Antibody variants against Acinetobacter RecX

The target was the regulatory protein RecX from Acinetobacter: MPKDLDPKDVIMNNELTDELFVKYDLQTIDTDVLINKYHKCSKKMQKIIFSIFVERGFDKKEIEELLASKG

The starting antibody Fv, numbered sequentially along each chain, was: VH: EVQLVQSGAEVKKPGASVKVSCKASGYSILYLKMHWVRQAPGQGLEWIGYILPVISRTTYRRKFQGRVTMTADTSTSTVYMELSSLRSEDTAVYYCARGADGPRLSRGFEYWGQGTLVTVSS VL: DVQVTQSPSSLSASVGDRVTITCRSSQSALSSNGRNYLSWYLHKPGKAPQLLIYEASNRASGVPDRFSGSGSGTDFTLTISSLQPEDFATYYCQQYSSSSSTFGQGTKVEIK

Predicted complex (target, then binder):
Amino acid sequence: MPKDLDPKDVIMNNELTDELFVKYDLQTIDTDVLINKYHKCSKKMQKIIFSIFVERGFDKKEIEELLASKG
Amino acid sequence: EVQLVQSGAEVKKPGASVKVSCKASGYSILYLKMHWVRQAPGQGLEWIGYILPVISRTTYRRKFQGRVTMTADTSTSTVYMELSSLRSEDTAVYYCARGADGPRLSRGFEYWGQGTLVTVSS
Amino acid sequence: DVQVTQSPSSLSASVGDRVTITCRSSQSALSSNGRNYLSWYLHKPGKAPQLLIYEASNRASGVPDRFSGSGSGTDFTLTISSLQPEDFATYYCQQYSSSSSTFGQGTKVEIK
């Protein structure tokens, strides 16, 4: 329900706020697309994606199996 | 848009098995858990378990362990629940149910099938 | 094992009444992420259950604003601010996790 923020507003925010905006953008991406990109991402991005899968209702073992399939 | 359509009512004898289908439309079943819930006459809702089709992961409530099997056929967008060794206590309306899709942060069961009455005559 | 108990088991009310139903869980529904994994459903005979509230206090799509949820941890409340004819039904709370779910025993709301 939150609207996407203007990129200029993101520049005005601190480092923690920037991570929240990235996570909000990633929340709109389908699970299969996130799986396909996971191993190509930085460790920081991987942690954000993992937290999104937790919020989508997957348990830790399910997330590990999804990511092991390397989509 | 999202619809879950279940197979028709079944009448079974004790000791038999029943396989109920749930055909999904309006989304891909692959990455979303499908849950099964039942309601016996005069009783409340009872969760049975779920399947996550993409990895064929199933989790069942302990009381159904060993008697229930959930499967999915992605080519027909259909999930199945089979309950074996039926008893009169298994007489109930069986529902498939799905949470909100992955982009929304909802964990409740937003979509339900119409229900399938399974009657086990003693 | 999680035990979920609703109160009352049934009640009689008139159109326009304020109705309050409580749900108590033996284990906290509050996750480390600050979310309460607790939902409320409306169920009428011959129809599928309808999600009313998710994460303790968020109304599901299309649910009228007379329905509200509150509470955190182990104690939760569903409030119907002004009961309508279509609200006579059985209500269930549900505590859920990524791997399990437990429904309360239900609260039947009947016309007085």

Nothing here was measured; all structures and binding effects were computational predictions.

Candidate 1 carried heavy-chain V54L + light-chain S98G. The valine had touched target Leu66, and the serine target Phe58 and Asp59. The predicted complex was about as tight as before, so the starting design stayed. The leucine still met Leu66, while the glycine had no stable contact. Small gains and losses across the interface may have balanced.

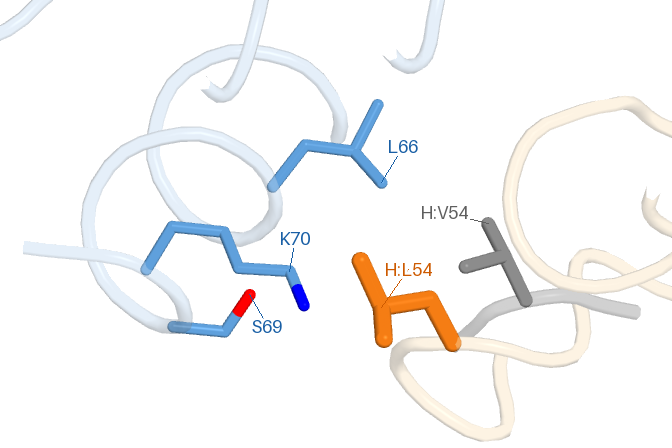
Heavy-chain V54L near target Leu66, with the old side chain gray, the new one orange and target residues blue. Each close-up shows one of several predicted models, with close polar atoms joined by dashes; a bond that most other predictions lack is treated as absent in the text.

Candidate 2 combined heavy-chain G99E + light-chain R35K. The glycine had no lasting contact, and the arginine had only grazed target Glu55. The pair was predicted to reduce affinity and was dropped. No reliable bound structure emerged, leaving the cause unclear.

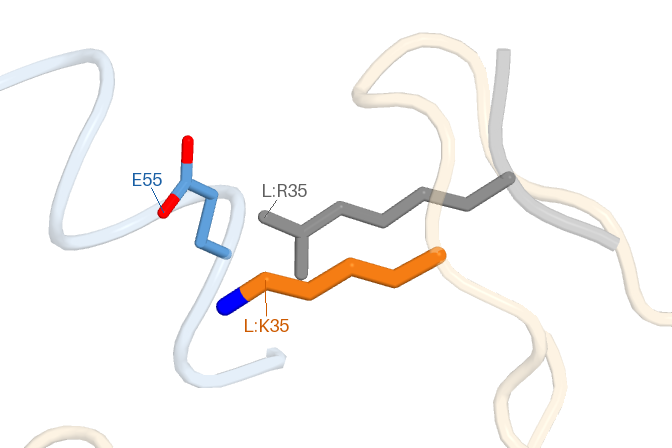
Light-chain R35K near target Glu55.

Candidate 3 put G102K + S106L into the heavy-chain CDR3. The glycine had brushed target Arg56, and the serine had no steady partner. Predicted affinity rose, making this the best design so far. The lysine lay against target Thr28, Ile29, Asp30 and Arg56, forming a salt bridge with Asp30. The leucine touched target Gly57 and made a backbone-to-backbone hydrogen bond with Glu55. Added packing and complementary charge probably helped, though the two replacements' shares could not be separated.

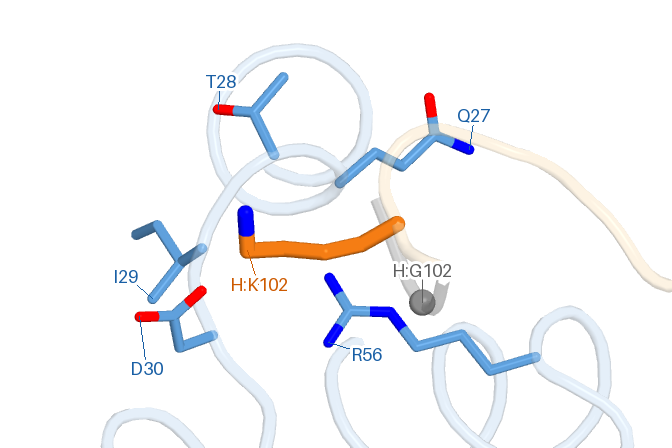
Heavy-chain G102K with target Thr28, Ile29, Asp30 and Arg56.

Candidate 4 tried heavy-chain Y50R + light-chain S98H. The tyrosine had packed against and hydrogen-bonded to target Glu62; the serine had touched target Gly57, Phe58 and Asp59. The binder was expected to attach less firmly, and neither change was kept. The histidine met target Val54 and Asp59. The new arginine formed salt bridges with target Asp59 and Glu62, but heavy-chain Arg57 lost both and paired with target Glu65, suggesting competition between the arginines.

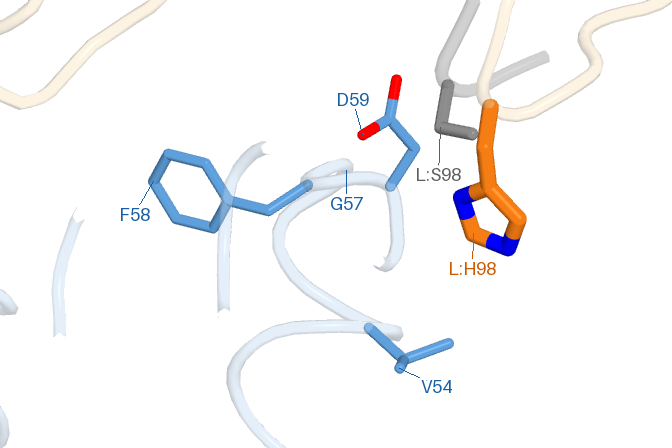
Light-chain S98H with target Val54, Gly57, Phe58 and Asp59.

Candidate 5 carried heavy-chain K33N + R57N. Both old residues had formed salt bridges with target Glu62. The lysine had also hydrogen-bonded to the target's Gly57 backbone, and the arginine had paired with its Asp59. In predicted binding, this was a large step backward. No dependable pose was found, but neutral, shorter asparagines presumably could not replace those charge pairs.

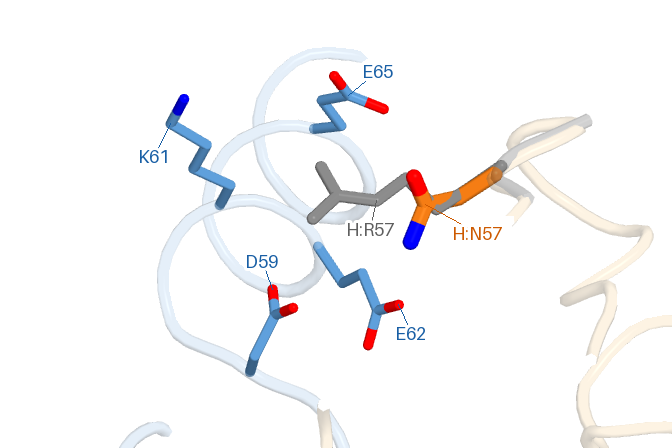
Heavy-chain R57N, laid onto the earlier design's pose, near target Asp59 and Glu62.

Candidate 6 combined heavy-chain R57H + light-chain N33D. The arginine had bridged target Asp59 and Glu62, whereas the asparagine had no regular contact. The variant was predicted to bind far worse than the best design so far. Its placement was uncertain; histidine, shorter and mostly uncharged, may have served that acidic patch poorly.

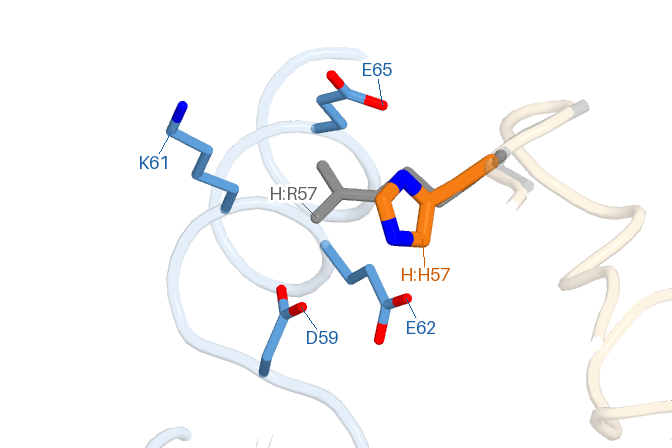
Heavy-chain R57H, superimposed on the earlier design's pose, near target Asp59 and Glu62.

Candidate 7 introduced heavy-chain Y31F + Y50L. The first tyrosine had rested on target Thr31, Asp32, Ile35 and Leu66, and the second had hydrogen-bonded to target Glu62. The complex was predicted to be much looser, with no trustworthy pose. Both hydroxyl groups were gone, so losing the bond to Glu62 was one plausible cause.

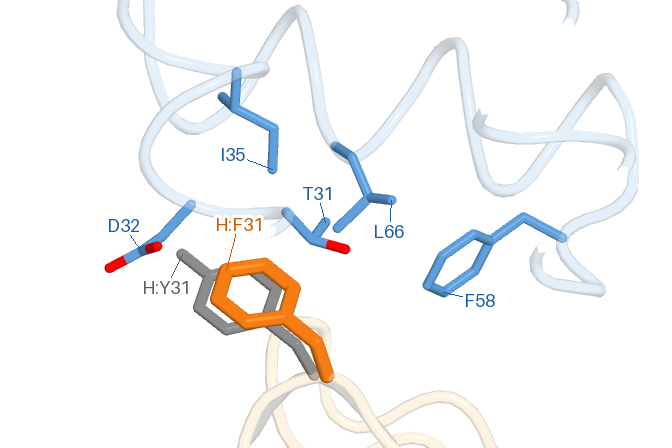
Heavy-chain Y31F with target Thr31, Asp32, Ile35 and Leu66.

Candidate 8 paired heavy-chain L105H + light-chain S98A. The leucine had leaned on target Glu55, and the serine on target Gly57, Phe58 and Asp59. The pair was computed to enhance affinity and was carried forward. The histidine only skimmed target Glu55 and Arg56, while the alanine retained Phe58 and Asp59. These contacts did not explain the gain.

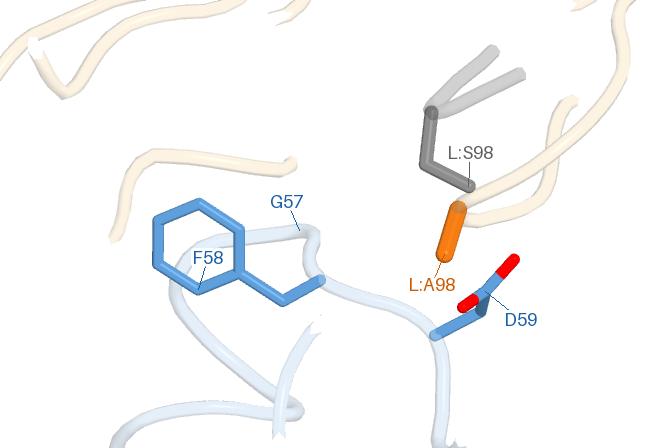
Light-chain S98A with target Gly57, Phe58 and Asp59.

Candidate 9 carried heavy-chain H105G + light-chain R35Y. Both old residues had lightly touched target Glu55, the histidine also Arg56. Modelled affinity increased, and this became the best design so far. The glycine's backbone hydrogen-bonded to that of Glu55, the tyrosine found no steady partner, and light-chain Ala98 lost target Phe58. Glycine's flexibility may have helped the loop settle, although the tyrosine could have contributed indirectly.

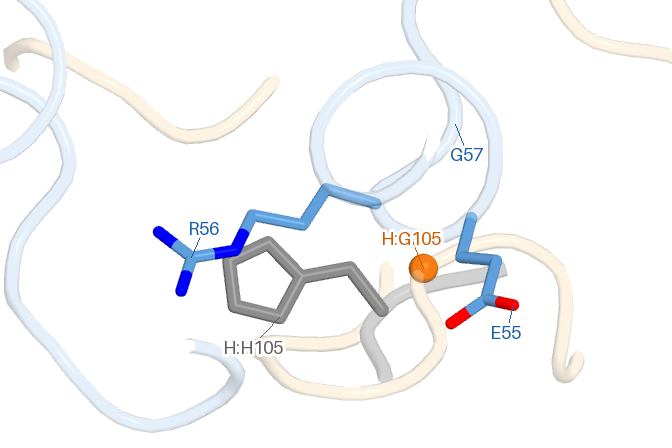
Heavy-chain H105G with target Glu55, Arg56 and Gly57.

Candidate 10 placed L52Y + I55R in the heavy-chain CDR2. The leucine had packed against target Phe58 and Glu62, and the isoleucine against Glu62 and Glu65. The binder was expected to attach far less firmly and could not be placed with confidence. The larger side chains may have crowded this patch, despite arginine's complementary charge.

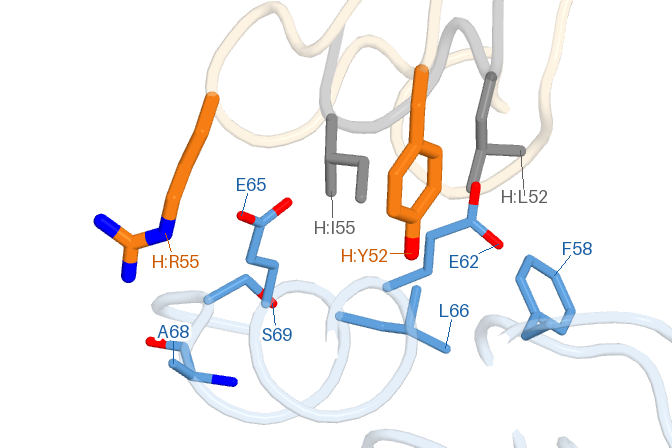
Heavy-chain L52Y + I55R with target Phe58, Glu62 and Glu65.

Candidate 11 tried heavy-chain Y31N + I55N. The tyrosine had covered target Thr31, Asp32, Ile35 and Leu66, and the isoleucine Glu62 and Glu65. For predicted binding, this was a major setback. Heavy-chain Asn31 hydrogen-bonded to Asp32 and retained Ile35 and Leu66, while heavy-chain Asn55 kept only Glu65. Heavy-chain Lys102 lost some packing, and heavy-chain Asp101 gained hydrogen bonds to target Thr31 but approached target Asp30. Reduced packing and charge repulsion probably outweighed the new bonds.

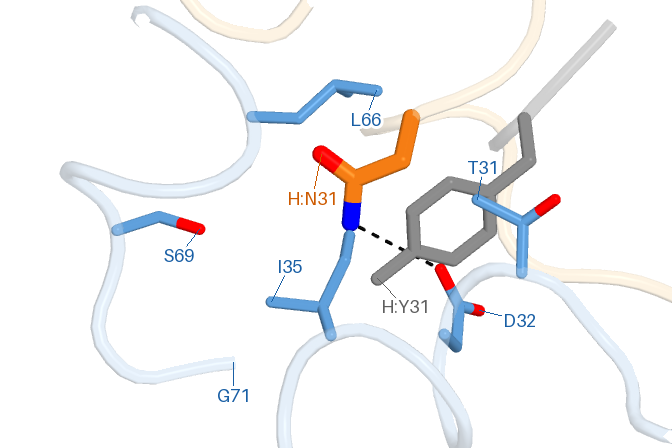
Heavy-chain Y31N with target Thr31, Asp32, Ile35 and Leu66.

Candidate 12 introduced heavy-chain K102E + P103S. The lysine had paired with target Asp30 and lain along Thr28, Ile29 and Arg56; the proline had touched target Gln27. The variant was predicted to bind worse than the best design so far. The glutamate hydrogen-bonded to target Thr31 but sat near Asp30, probably repelling it. The serine made only glancing contacts, and heavy-chain Gly105 lost its backbone bond.

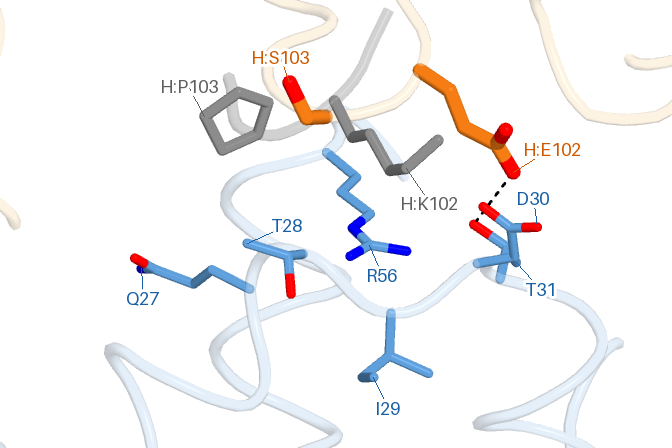
Heavy-chain K102E + P103S with target Gln27, Asp30 and Thr31.

Candidate 13 combined heavy-chain Y50R + P103G. The tyrosine had hydrogen-bonded to target Glu62, and the proline had rested on target Gln27. The computed complex was far looser. The arginine formed salt bridges with target Asp59 and Glu62, while the glycine scarcely reached the target. Losing proline's packing and rigidity may have hurt, as may placing another positive charge among heavy-chain Lys33 and Arg57.

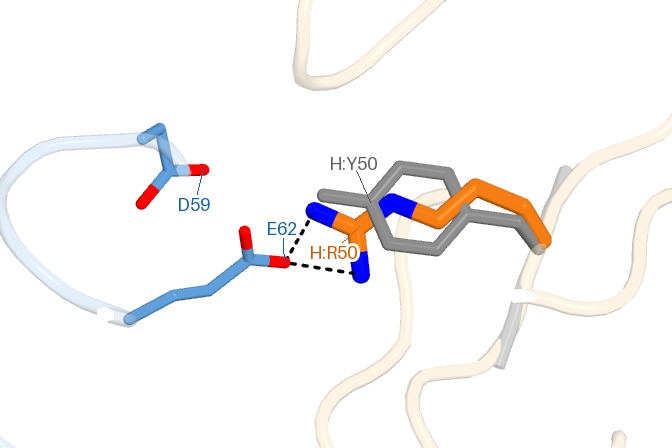
Heavy-chain Y50R with target Asp59 and Glu62.

Candidate 14 carried heavy-chain K102L + L106Y. The lysine had engaged target Thr28, Ile29, Asp30 and Arg56, and the leucine target Gly57. The pair was predicted to reduce affinity sharply. The tyrosine kept Gly57 and made a backbone hydrogen bond with target Glu55, but the new leucine touched only Arg56. The missing salt bridge and lysine packing were likely causes.

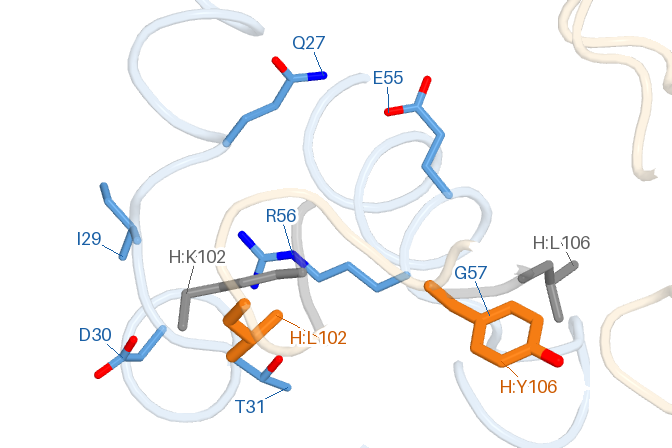
Heavy-chain K102L + L106Y with target Asp30, Glu55, Arg56 and Gly57.

Candidate 15 paired heavy-chain V54M + K102T. The valine had just reached target Leu66, and the lysine had held target Asp30 and packed around it. Predicted affinity fell steeply. The methionine packed against Leu66, which heavy-chain Tyr31 lost. The threonine touched target Asp30 and Arg56 without a salt bridge, and heavy-chain Gly105 lost its backbone bond. The extra packing apparently could not offset these losses.

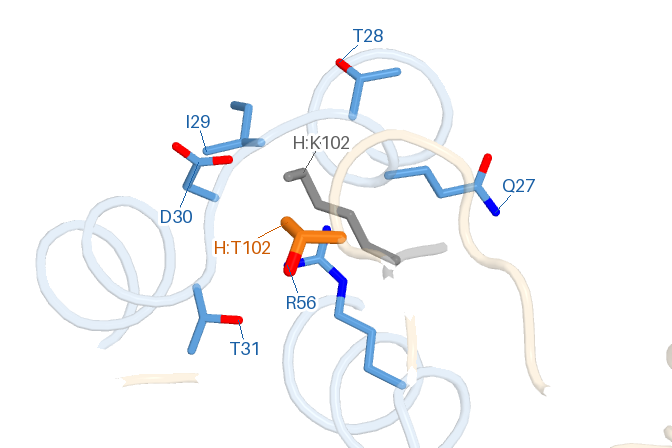
Heavy-chain K102T with target Thr28, Ile29, Asp30 and Arg56.

Candidate 16 tried heavy-chain I55R + light-chain A98L. The isoleucine had contacted target Glu62 and Glu65, and the alanine target Asp59. The binder was expected to hold much less firmly. Without a reliable pose, crowding by the larger side chains remained only a guess.

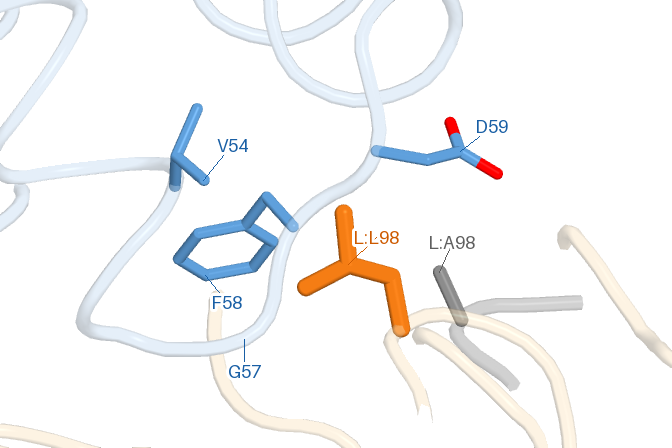
Light-chain A98L with target Gly57, Phe58 and Asp59.

Candidate 17 introduced heavy-chain Y31F + L52N. The tyrosine had touched target Thr31, Asp32, Ile35 and Leu66, and the leucine target Phe58 and Glu62. In modelled binding, this was a long step backward. The phenylalanine lost Ile35, the asparagine hardly met its two neighbours, and heavy-chain Tyr50 stopped packing against Glu62. Thinner hydrophobic packing was the likely explanation.

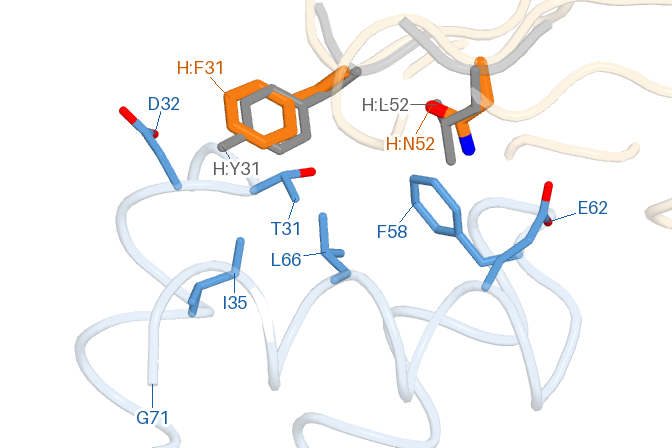
Heavy-chain Y31F + L52N with target Ile35, Phe58, Glu62 and Leu66.

Candidate 18 combined heavy-chain G105L + L106I. The glycine had hydrogen-bonded to the target's Glu55 backbone, and the leucine had touched its Gly57. The variant was predicted to bind far worse than the best design so far. Both interactions persisted, so the contacts offered no explanation; strain in the loop was one possibility.

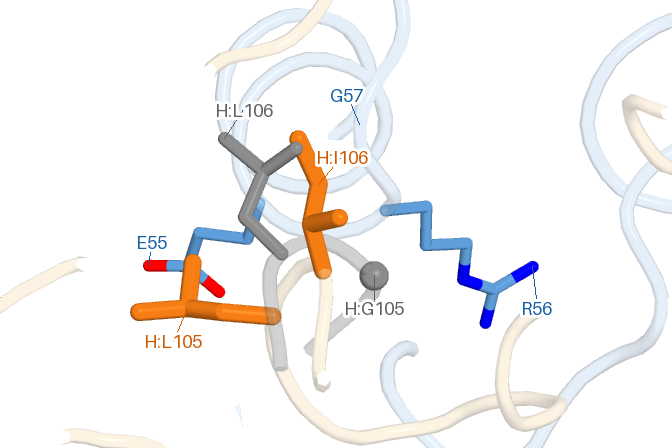
Heavy-chain G105L + L106I with target Glu55, Arg56 and Gly57.

The best design overall was candidate 9, which had a confidently modelled interface and was predicted to bind far better than the start. It carried heavy-chain G102K + L105G + S106L and light-chain R35Y + S98A.

Its sequence was: VH: EVQLVQSGAEVKKPGASVKVSCKASGYSILYLKMHWVRQAPGQGLEWIGYILPVISRTTYRRKFQGRVTMTADTSTSTVYMELSSLRSEDTAVYYCARGADKPRGLRGFEYWGQGTLVTVSS VL: DVQVTQSPSSLSASVGDRVTITCRSSQSALSSNGYNYLSWYLHKPGKAPQLLIYEASNRASGVPDRFSGSGSGTDFTLTISSLQPEDFATYYCQQYSASSSTFGQGTKVEIK

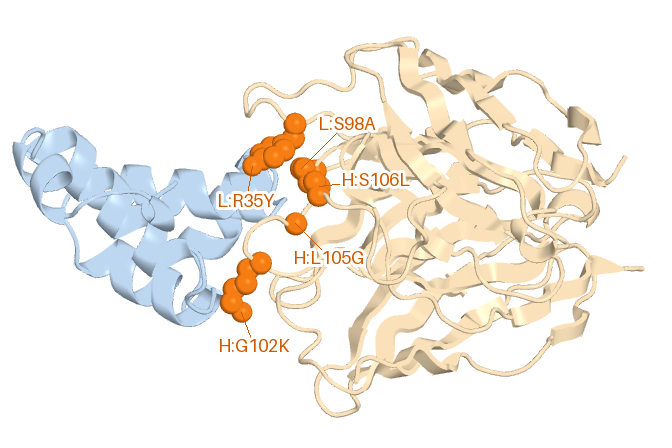
The whole final complex, with the target pale blue, the binder pale orange and side chains that differ from the start as orange spheres.

Because replacements came in pairs, preferences at single positions remained inferences. The predictions favored positive charges facing the target's acidic residues: heavy-chain Lys102 at Asp30, and heavy-chain Lys33 and Arg57 at Glu62 and Asp59, with heavy-chain Tyr50 as a neutral hydrogen-bond partner for Glu62. For packing, they favored heavy-chain Tyr31 over target Ile35 and Leu66, and the aliphatic heavy-chain Leu52 and Ile55 along target Phe58, Glu62 and Glu65. Heavy-chain Pro103, Gly105 and Leu106 suited target Gln27, the Glu55 backbone and Gly57, respectively, and the small light-chain Ala98 suited target Asp59.

The predictions disfavored variants that removed those positive charges, added an arginine at heavy-chain position 50, replaced heavy-chain Tyr31, put bulky or polar residues at heavy-chain positions 52 and 55, or placed a large side chain at light-chain position 98.